The target was the flagellar FliJ protein from Dyadobacter.

Target sequence: MSNIHLYRQEYIRLLWVHTQQVSSLSAKVTEQRRALKLQQKRRIQSSGMLLGLVKKAFLKFTYISKLRELNQAFELDQAKLISMQQEELRKLKSSWESKYALIGGPLFQAS

Starting nanobody, numbered sequentially along its chain: EVQLVESGGGLVQAGGSLRLSCVASGIDISFYGLAWYRQPPGNERDWVATIIEDSTFYADSVKGRFTVSRDNAKNTLYLQMNSLEPEDTATYYCWDHENAIWGQGTLVTVSS

Backbone model:
């Protein structure tokens, strides 16, 4: 009885931490995109009204390239985070499966 | 294979209610932590609510208005949304944390 309650508490706590990690990563990339857009606006403004066609194309290309790099890094970071979170869940479940096998109960499901 | 299928989205007036459904296959939801997320237009997905066993958790922005629940016999997760506001407009996703699986989403539009 108390072991199942302790497992539930650990499981709930872990999923809450994982939820915060996902939310934090999403907030970070949203802020990074905002900052990049602001940087682009400043670069265009500092170039003045005499901005030539070639320089306009260069500034647009570099912005799109930086944005692509940022989005690719976010996708990789998200995949790494999810993989780490799945491993943490596996370890928690495995730890309690040895205890569960000694006690018996309905909490664990075969993965 | 684990699959999650959301339904129940639609257009609703501010102050109205909707109930979303997420039907799961390939897992028994009675023993899993499942969550609702939403993605407002032009933004990333934000957490909405989680149900783990008998425990429920809610984002501050939806507390008192939304209720997450499940029907284990139908293997279905629900989100009851009351007192809807235009800021609740988003695509709503069901999330299975252990298998890292999202549903395809269901669109909710709240008009003023």
């Amino acid at each position: 009885m108390s072991n199942i309650h302790l497992y539930r508490q650990e499981y709930i706590r872990l999923l809450w931490v994982h939820t915060q990690q996902v939310s934090s990563l999403s907030a970070k990339v949203t802020e990074q995109r905002r900052a990049l857009k602001l940087q682009q606006k400043r670069r265009i403004q500092s170039s003045g009204m005499l901005l030539g066609l070639v320089k306009k194309a260069f500034l647009k290309f570099t912005y799109i390239s930086k944005l692509r790099e940022l989005n690719q890094a976010f996708e990789l970071d998200q995949a790494k985070l999810i993989s780490m979170q799945q491993e943490e869940l596996r370890k928690l479940k495995s730890s309690w499966e040895s205890k569960y096998a000694l006690i018996g109960g309905p909490l664990f499901q075969a993965s | 294979e684990v699959q999650l299928v959301e339904s129940g989205g639609g257009l609703v007036q501010a102050g109205g209610s909707l109930r979303l459904s997420c039907v799961a296959s390939g897992i028994d939801i009675s023993f899993y932590g499942l969550a609702w997320y939403r993605q407002p237009p032009g933004n990333e997905r934000d957490w909405v609510a989680t149900i783990i066993e008998d425990s429920t958790f809610y984002a501050d922005s939806v507390k008192g208005r939304f209720t997450v629940s499940r029907d284990n016999a139908k293997n279905t997760l629900y989100l009851q949304m009351n007192s809807l506001e235009p800021e609740d407009t988003a695509t709503y996703y069901c999330w299975d944390h252990e298998n890292a699986i999202w549903g395809q989403g269901t669109l909710v539009t709240v008009s003023s």

All structures and binding effects here were predicted rather than measured, and experiments might show otherwise.

## Candidate 1

Ile52Met/Trp95Leu altered two loops of the starting nanobody, which served as the initial reference. In CDR2, Ile52 had packed against target Tyr11, Ile12 and Leu15, while Trp95 in CDR3 had only grazed target Ile82. The candidate was predicted to bind worse and was set aside. It could not be placed reliably on the target, so its contacts were unknown, and neither substitution could be singled out.

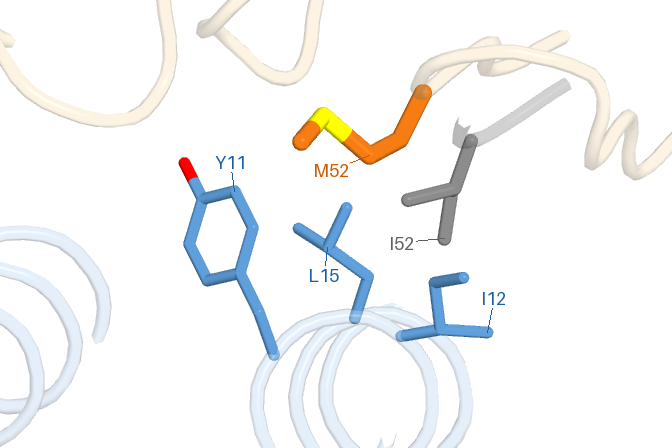
Ile52Met is shown with the old side chain in gray, the new one in orange and target Tyr11, Ile12 and Leu15 in blue. Here and below, any dashes link polar atoms that lie close in one sampled model; a bond that most other predictions lack is treated as absent in the text.

## Candidate 2

Phe31Leu replaced a CDR1 ring that had made marginal contact with target Tyr11. Predicted binding was essentially unchanged, and the reference stayed. Leucine touched Tyr11 just as lightly, while binder Glu98 gained packing against target Leu89. Position 31 seemed too peripheral for the exchange to matter.

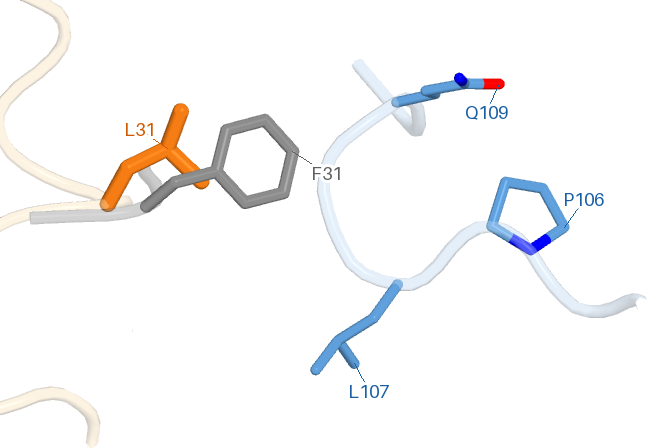
Phe31Leu is shown with target Pro106, Leu107 and Gln109.

## Candidate 3

Phe31Leu/Glu98Asp combined the same substitution with a shorter acid in CDR3, where Glu98 had formed a hydrogen bond to target Tyr11 and a salt bridge with target Lys93. The pair was predicted to improve binding and became the reference.

Asp98 kept both polar interactions and also packed against Tyr11, while Leu31 merely brushed target Arg8 and Tyr11. Because Phe31Leu alone had been neutral, aspartate was the likelier source of the gain. Being one methylene shorter, it may have let the loop settle against the tyrosine ring without giving up the charge pair.

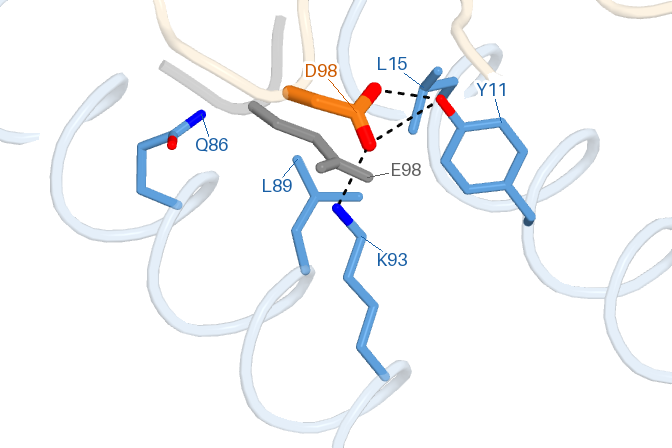
Glu98Asp is shown with target Tyr11, Leu89 and Lys93.

## Candidate 4

In Gly33Glu/Ile52Ser, the original CDR1 glycine had made a backbone hydrogen bond to target Tyr11, and the isoleucine had rested on target Tyr11, Ile12 and Leu15. The candidate was predicted to bind far more weakly and was dropped. No dependable bound arrangement emerged. Glutamate may have crowded a close backbone approach, and serine would cover a hydrophobic patch poorly, but the two effects could not be separated.

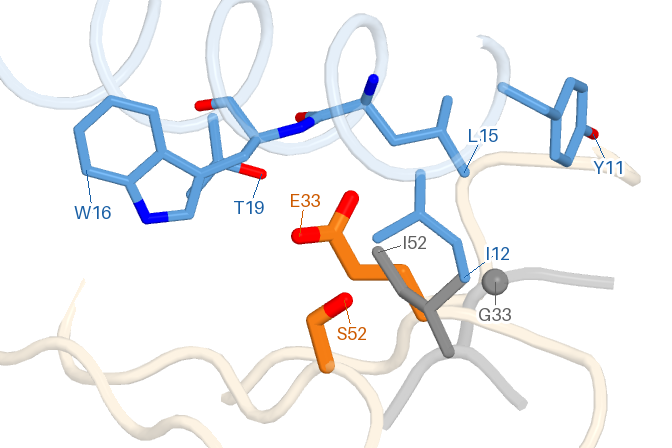
Gly33Glu/Ile52Ser is shown with target Tyr11, Ile12, Leu15, Trp16 and Thr19.

## Candidate 5

Leu31Phe/Ala100Ser restored phenylalanine at the fringe of target Arg8 and Tyr11 and added a hydroxyl to a CDR3 alanine that had packed against target Gln86. These substitutions were predicted to impair binding and were not kept. The modelled complex was too uncertain to reveal new contacts. Since phenylalanine and leucine had earlier been interchangeable, suspicion fell on Ser100, whose polarity may have suited the site less well.

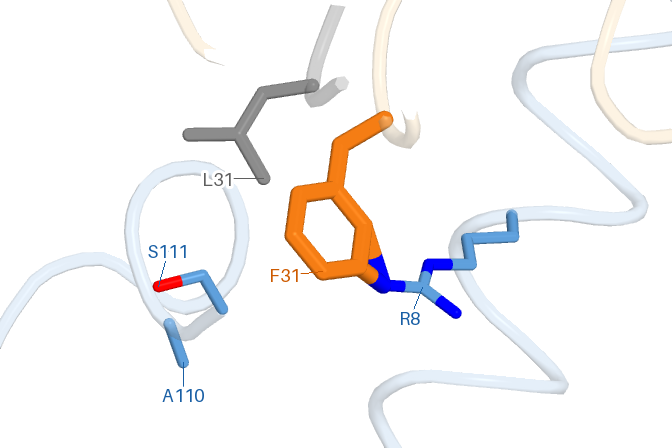
Leu31Phe is shown with target Arg8, Ala110 and Ser111.

## Candidate 6

Tyr32His/Glu53Gln changed a CDR1 tyrosine that had skimmed target Tyr11 and a CDR2 glutamate that had packed against target Arg8 and formed a salt bridge with it. The candidate was predicted to bind better and took over as the reference.

His32 still only skimmed Tyr11, and Gln53 scarcely reached Arg8. Binder Leu31 gained packing against target Gln109, but the framework lost the contact of Tyr37 with target Val22 and the backbone hydrogen bond of Arg45 to target Ser26. These contacts did not explain the improvement, although they suggested that the Arg8 salt bridge was dispensable.

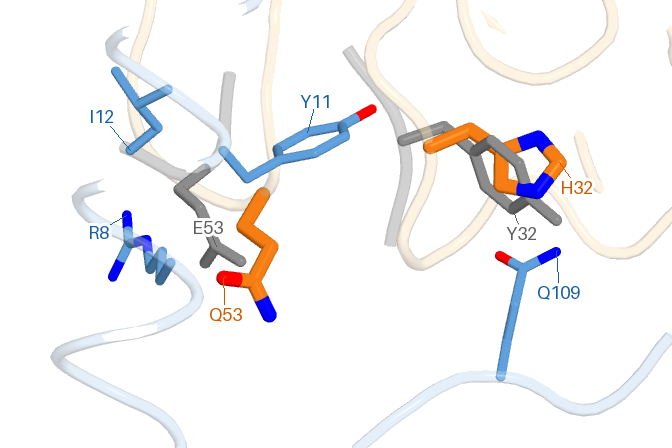
Tyr32His/Glu53Gln is shown with target Arg8, Tyr11, Ile12 and Gln109.

## Candidate 7

Gln53Tyr put an aromatic ring in place of the glutamine that had scarcely reached target Arg8. It was predicted to boost binding and was carried into a new reference. Tyr53 packed against both Arg8 and Ile12, which lie about a turn apart on a target helix. Its broad ring probably bridged the two side chains, covering surface that glutamine had left exposed.

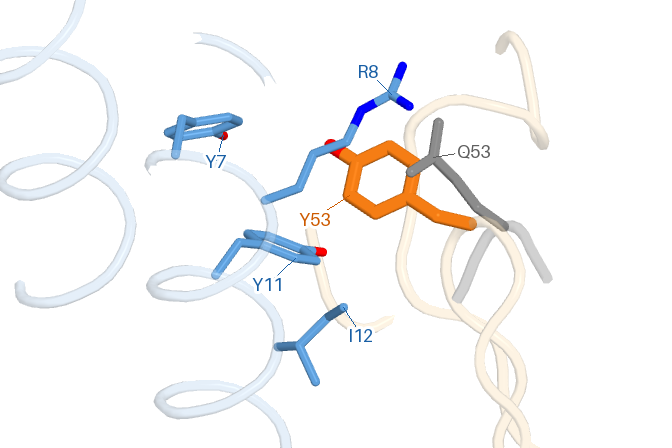
Gln53Tyr is shown with target Tyr7, Arg8, Tyr11 and Ile12.

## Candidate 8

His32Pro/Tyr53Leu replaced the histidine at the edge of target Tyr11 and the tyrosine lying across target Arg8 and Ile12. This candidate was predicted to bind much worse, so the reference stood.

Pro32 remained marginal, while Leu53 met target Arg8, Tyr11 and Phe108 but no longer Ile12. Binder Asp98 also lost its packing against Tyr11. Removal of the aromatic ring, proline's restriction of the CDR1 backbone, or both could have been responsible.

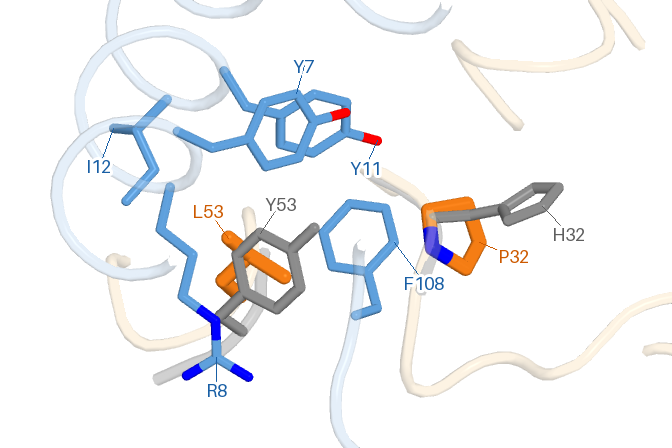
His32Pro/Tyr53Leu is shown with target Arg8, Tyr11, Ile12 and Phe108.

## Candidate 9

Tyr53Glu/Asp98Glu returned two positions to their starting glutamates. Tyr53 had covered target Arg8 and Ile12, and Asp98 had packed against target Tyr11 and Leu89 while making its hydrogen bond and salt bridge. The pair was predicted to diminish binding and was discarded.

Glu53 hardly touched Arg8, and Glu98 kept its interactions with target Tyr11 and Lys93 but lost Leu89. Binder Thr50 also lost its packing against target Leu15, and binder His97 its packing and hydrogen bond with target His18. Complementary charge apparently could not make up for a looser fit.

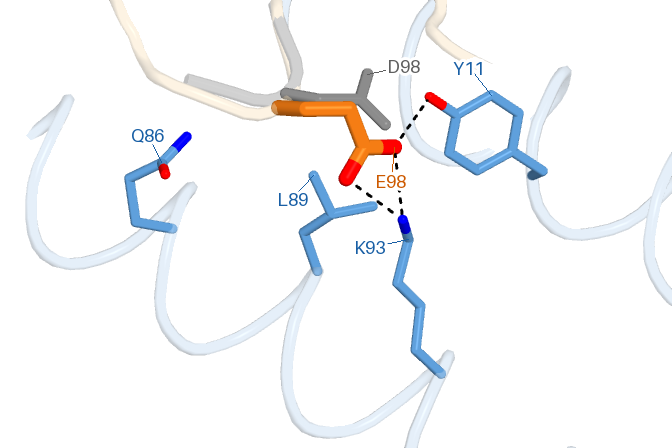
Asp98Glu is shown with target Tyr11, Gln86, Leu89 and Lys93.

## Candidate 10

Asp98Gln introduced a neutral amide where the acid had engaged target Tyr11, Leu89 and Lys93. The candidate was predicted to bind more weakly and was not retained. Gln98 preserved the hydrogen bond to Tyr11 and the packing against Tyr11 and Leu89, and binder His97 even gained packing and a hydrogen bond with Tyr11. The salt bridge to Lys93 was gone, however, which pointed to a real contribution from the negative charge.

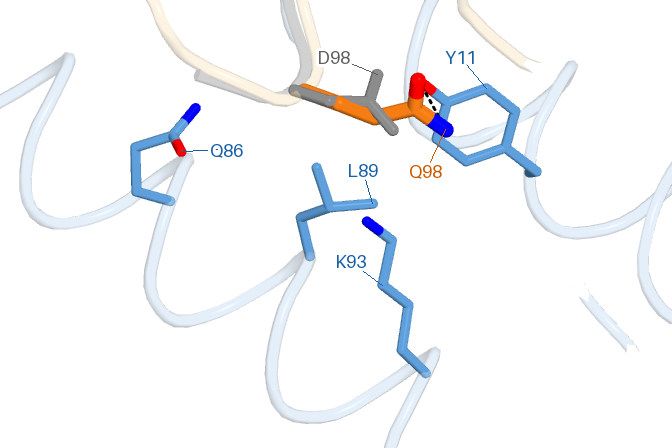
Asp98Gln is shown with target Tyr11, Gln86, Leu89 and Lys93.

## Candidate 11

Tyr53Ile/Asn99Phe exchanged the ring on target Arg8 and Ile12 for a branched chain and enlarged a CDR3 residue that had brushed target Gln86. It was predicted to impair binding severely, leaving the reference in place.

Ile53 packed against target Arg8 and Tyr11 and, like leucine before it, missed Ile12. Phe99 made only slight contact with Gln86, and binder Thr50 lost its packing against target Leu15. Poorer coverage of the helix was a plausible cause, though a cost from the phenylalanine could not be excluded.

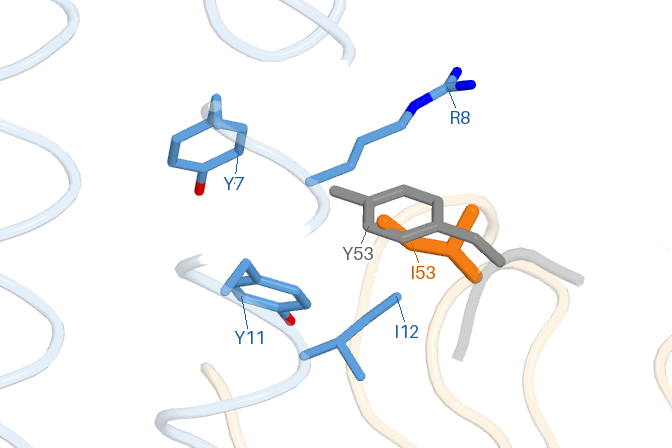
Tyr53Ile is shown with target Tyr7, Arg8, Tyr11 and Ile12.

## Candidate 12

Ser55Phe/Asp98Leu made two polar positions hydrophobic. Ser55 in CDR2 had grazed target Ile12, and Asp98 had contacted target Tyr11, Leu89 and Lys93. The candidate was predicted to bind far worse and was dropped. Its position on the target was unresolved, but a leucine side chain could have supplied neither the hydrogen bond nor the salt bridge of aspartate. The bulk of Phe55 may have added to the penalty.

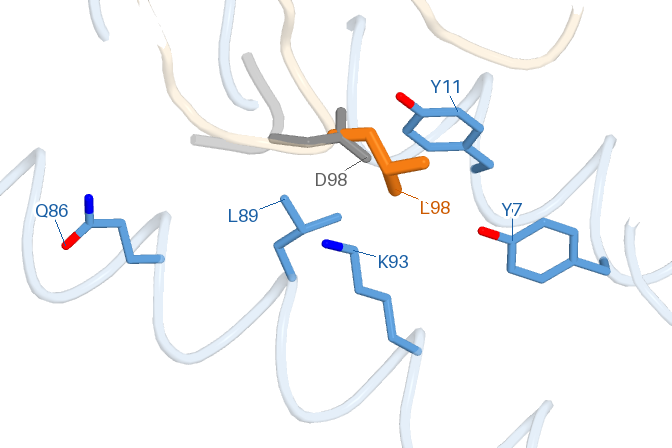
Asp98Leu is shown with target Tyr11, Gln86, Leu89 and Lys93.

## Candidate 13

His97Leu/Asp98Gln again replaced the acid paired with target Lys93, this time along with its CDR3 neighbor. His97 had packed against target Leu15 and His18, hydrogen-bonded to His18 and made a backbone hydrogen bond to target Gln86. The combination was predicted to diminish binding sharply and was rejected.

Leu97 retained only Leu15, while Gln98 kept target Tyr11 and gained a backbone hydrogen bond to Gln86 but lost Leu89 and Lys93. The framework contacts with target Val22 and Ser26 returned, whereas binder Gly33 and Thr50 lost theirs with Tyr11 and Leu15, respectively. The decline exceeded that of Asp98Gln alone, suggesting that histidine's hold on target His18 mattered.

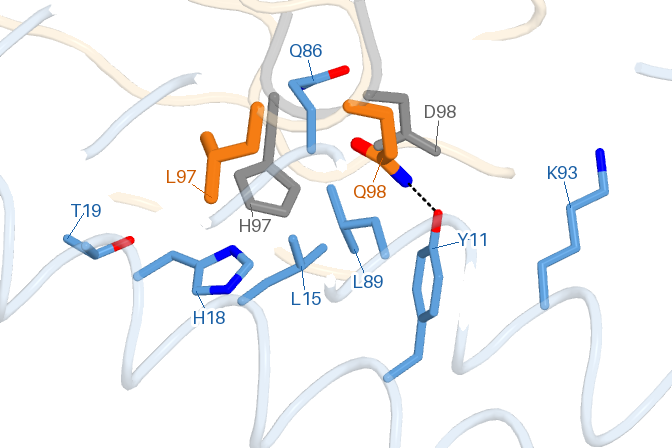
His97Leu/Asp98Gln is shown with target Tyr11, Leu15, His18, Gln86 and Lys93.

## Candidate 14

Ala100Leu enlarged the small CDR3 side chain that had sat against target Gln86. The candidate was predicted to bind much more weakly, and alanine was retained. Leu100 still packed against Gln86, and binder Glu44 gained contact with target Ser26, but the backbone hydrogen bond between binder His97 and Gln86 disappeared. The added bulk probably pushed CDR3 out of its close fit.

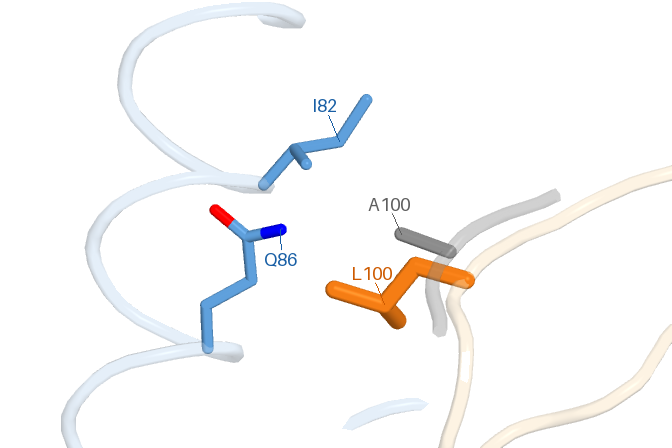
Ala100Leu is shown with target Ile82 and Gln86.

## Candidate 15

Leu31Ile moved the branch point of a side chain that had lightly touched target Tyr11. The candidate was predicted to bind about as well as the reference and did not replace it. Ile31 brushed target Tyr11, Phe108, Gln109 and Ala110 without packing firmly against any, again consistent with a tolerant position at the rim.

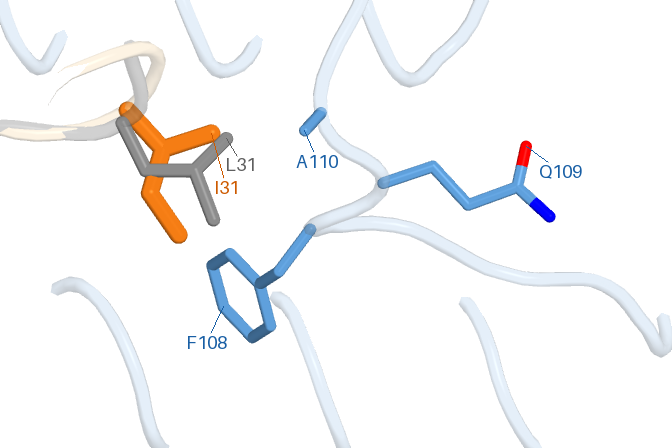
Leu31Ile is shown with target Phe108, Gln109 and Ala110.

## Candidate 16

Tyr53Met/Asp98Met placed methionines where the ring had covered target Arg8 and Ile12 and the acid had engaged target Tyr11, Leu89 and Lys93. The pair was predicted to impair binding greatly and was not adopted. No trustworthy model of the complex resulted. Flexible, uncharged chains presumably reproduced neither the flat ring surface nor the salt bridge, although the share of each loss was unknown.

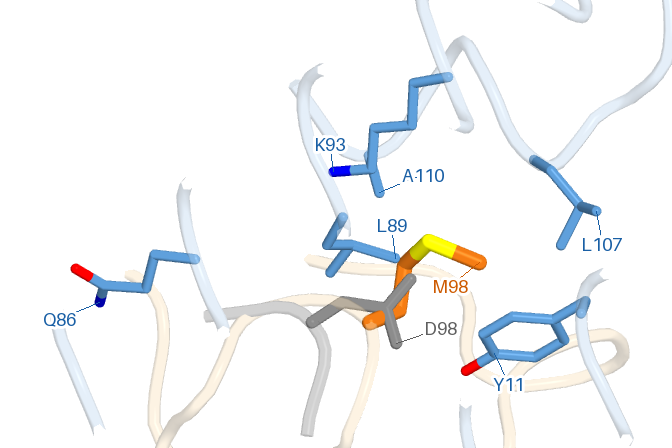
Asp98Met is shown with target Tyr11, Gln86, Leu89 and Lys93.

## What the predictions favored

The best design was candidate 7, which carried Phe31Leu/Tyr32His/Glu53Tyr/Glu98Asp. It was predicted to bind far more tightly than the starting nanobody, and its interface was modelled with moderate confidence.

Final sequence: EVQLVESGGGLVQAGGSLRLSCVASGIDISLHGLAWYRQPPGNERDWVATIIYDSTFYADSVKGRFTVSRDNAKNTLYLQMNSLEPEDTATYYCWDHDNAIWGQGTLVTVSS

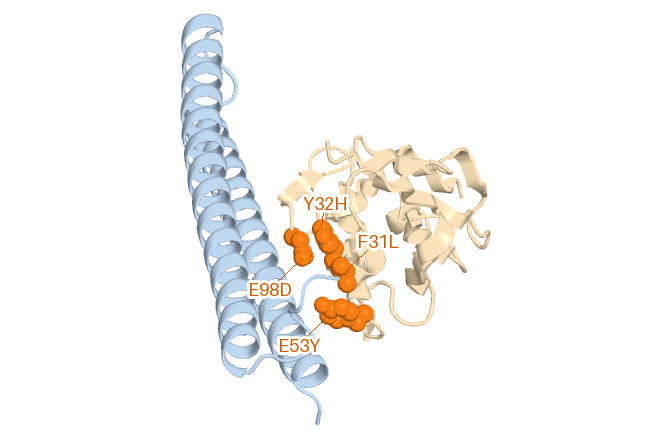
The whole final complex is shown with the target in pale blue, the binder in pale orange and the side chains that differ from the start as orange spheres.

The predictions favored hydrophobic coverage of the target helix bearing Arg8, Tyr11, Ile12, Leu15 and Trp16. Binder Trp47, Thr50, Ile52, Tyr53 and Phe57 supplied it, with tyrosine at position 53 preferred, apparently because it spanned Arg8 and Ile12. Framework Glu44 added a salt bridge to target Arg33, although it was never varied, and neither were binder positions 47, 50 and 57.

In CDR3, the predictions favored a short acid at position 98 to meet target Tyr11 and Lys93, histidine at 97 to meet target Leu15 and His18, and a small alanine at 100 against target Gln86. Binder position 31 tolerated phenylalanine, leucine or isoleucine.

The clearest things to avoid were removing the charge at binder position 98 and adding bulk at 100. Replacing binder Gly33, Ile52 or His97, or placing proline at 32 or an aliphatic chain at 53, also accompanied weaker predicted binding, though each was tested only alongside another substitution.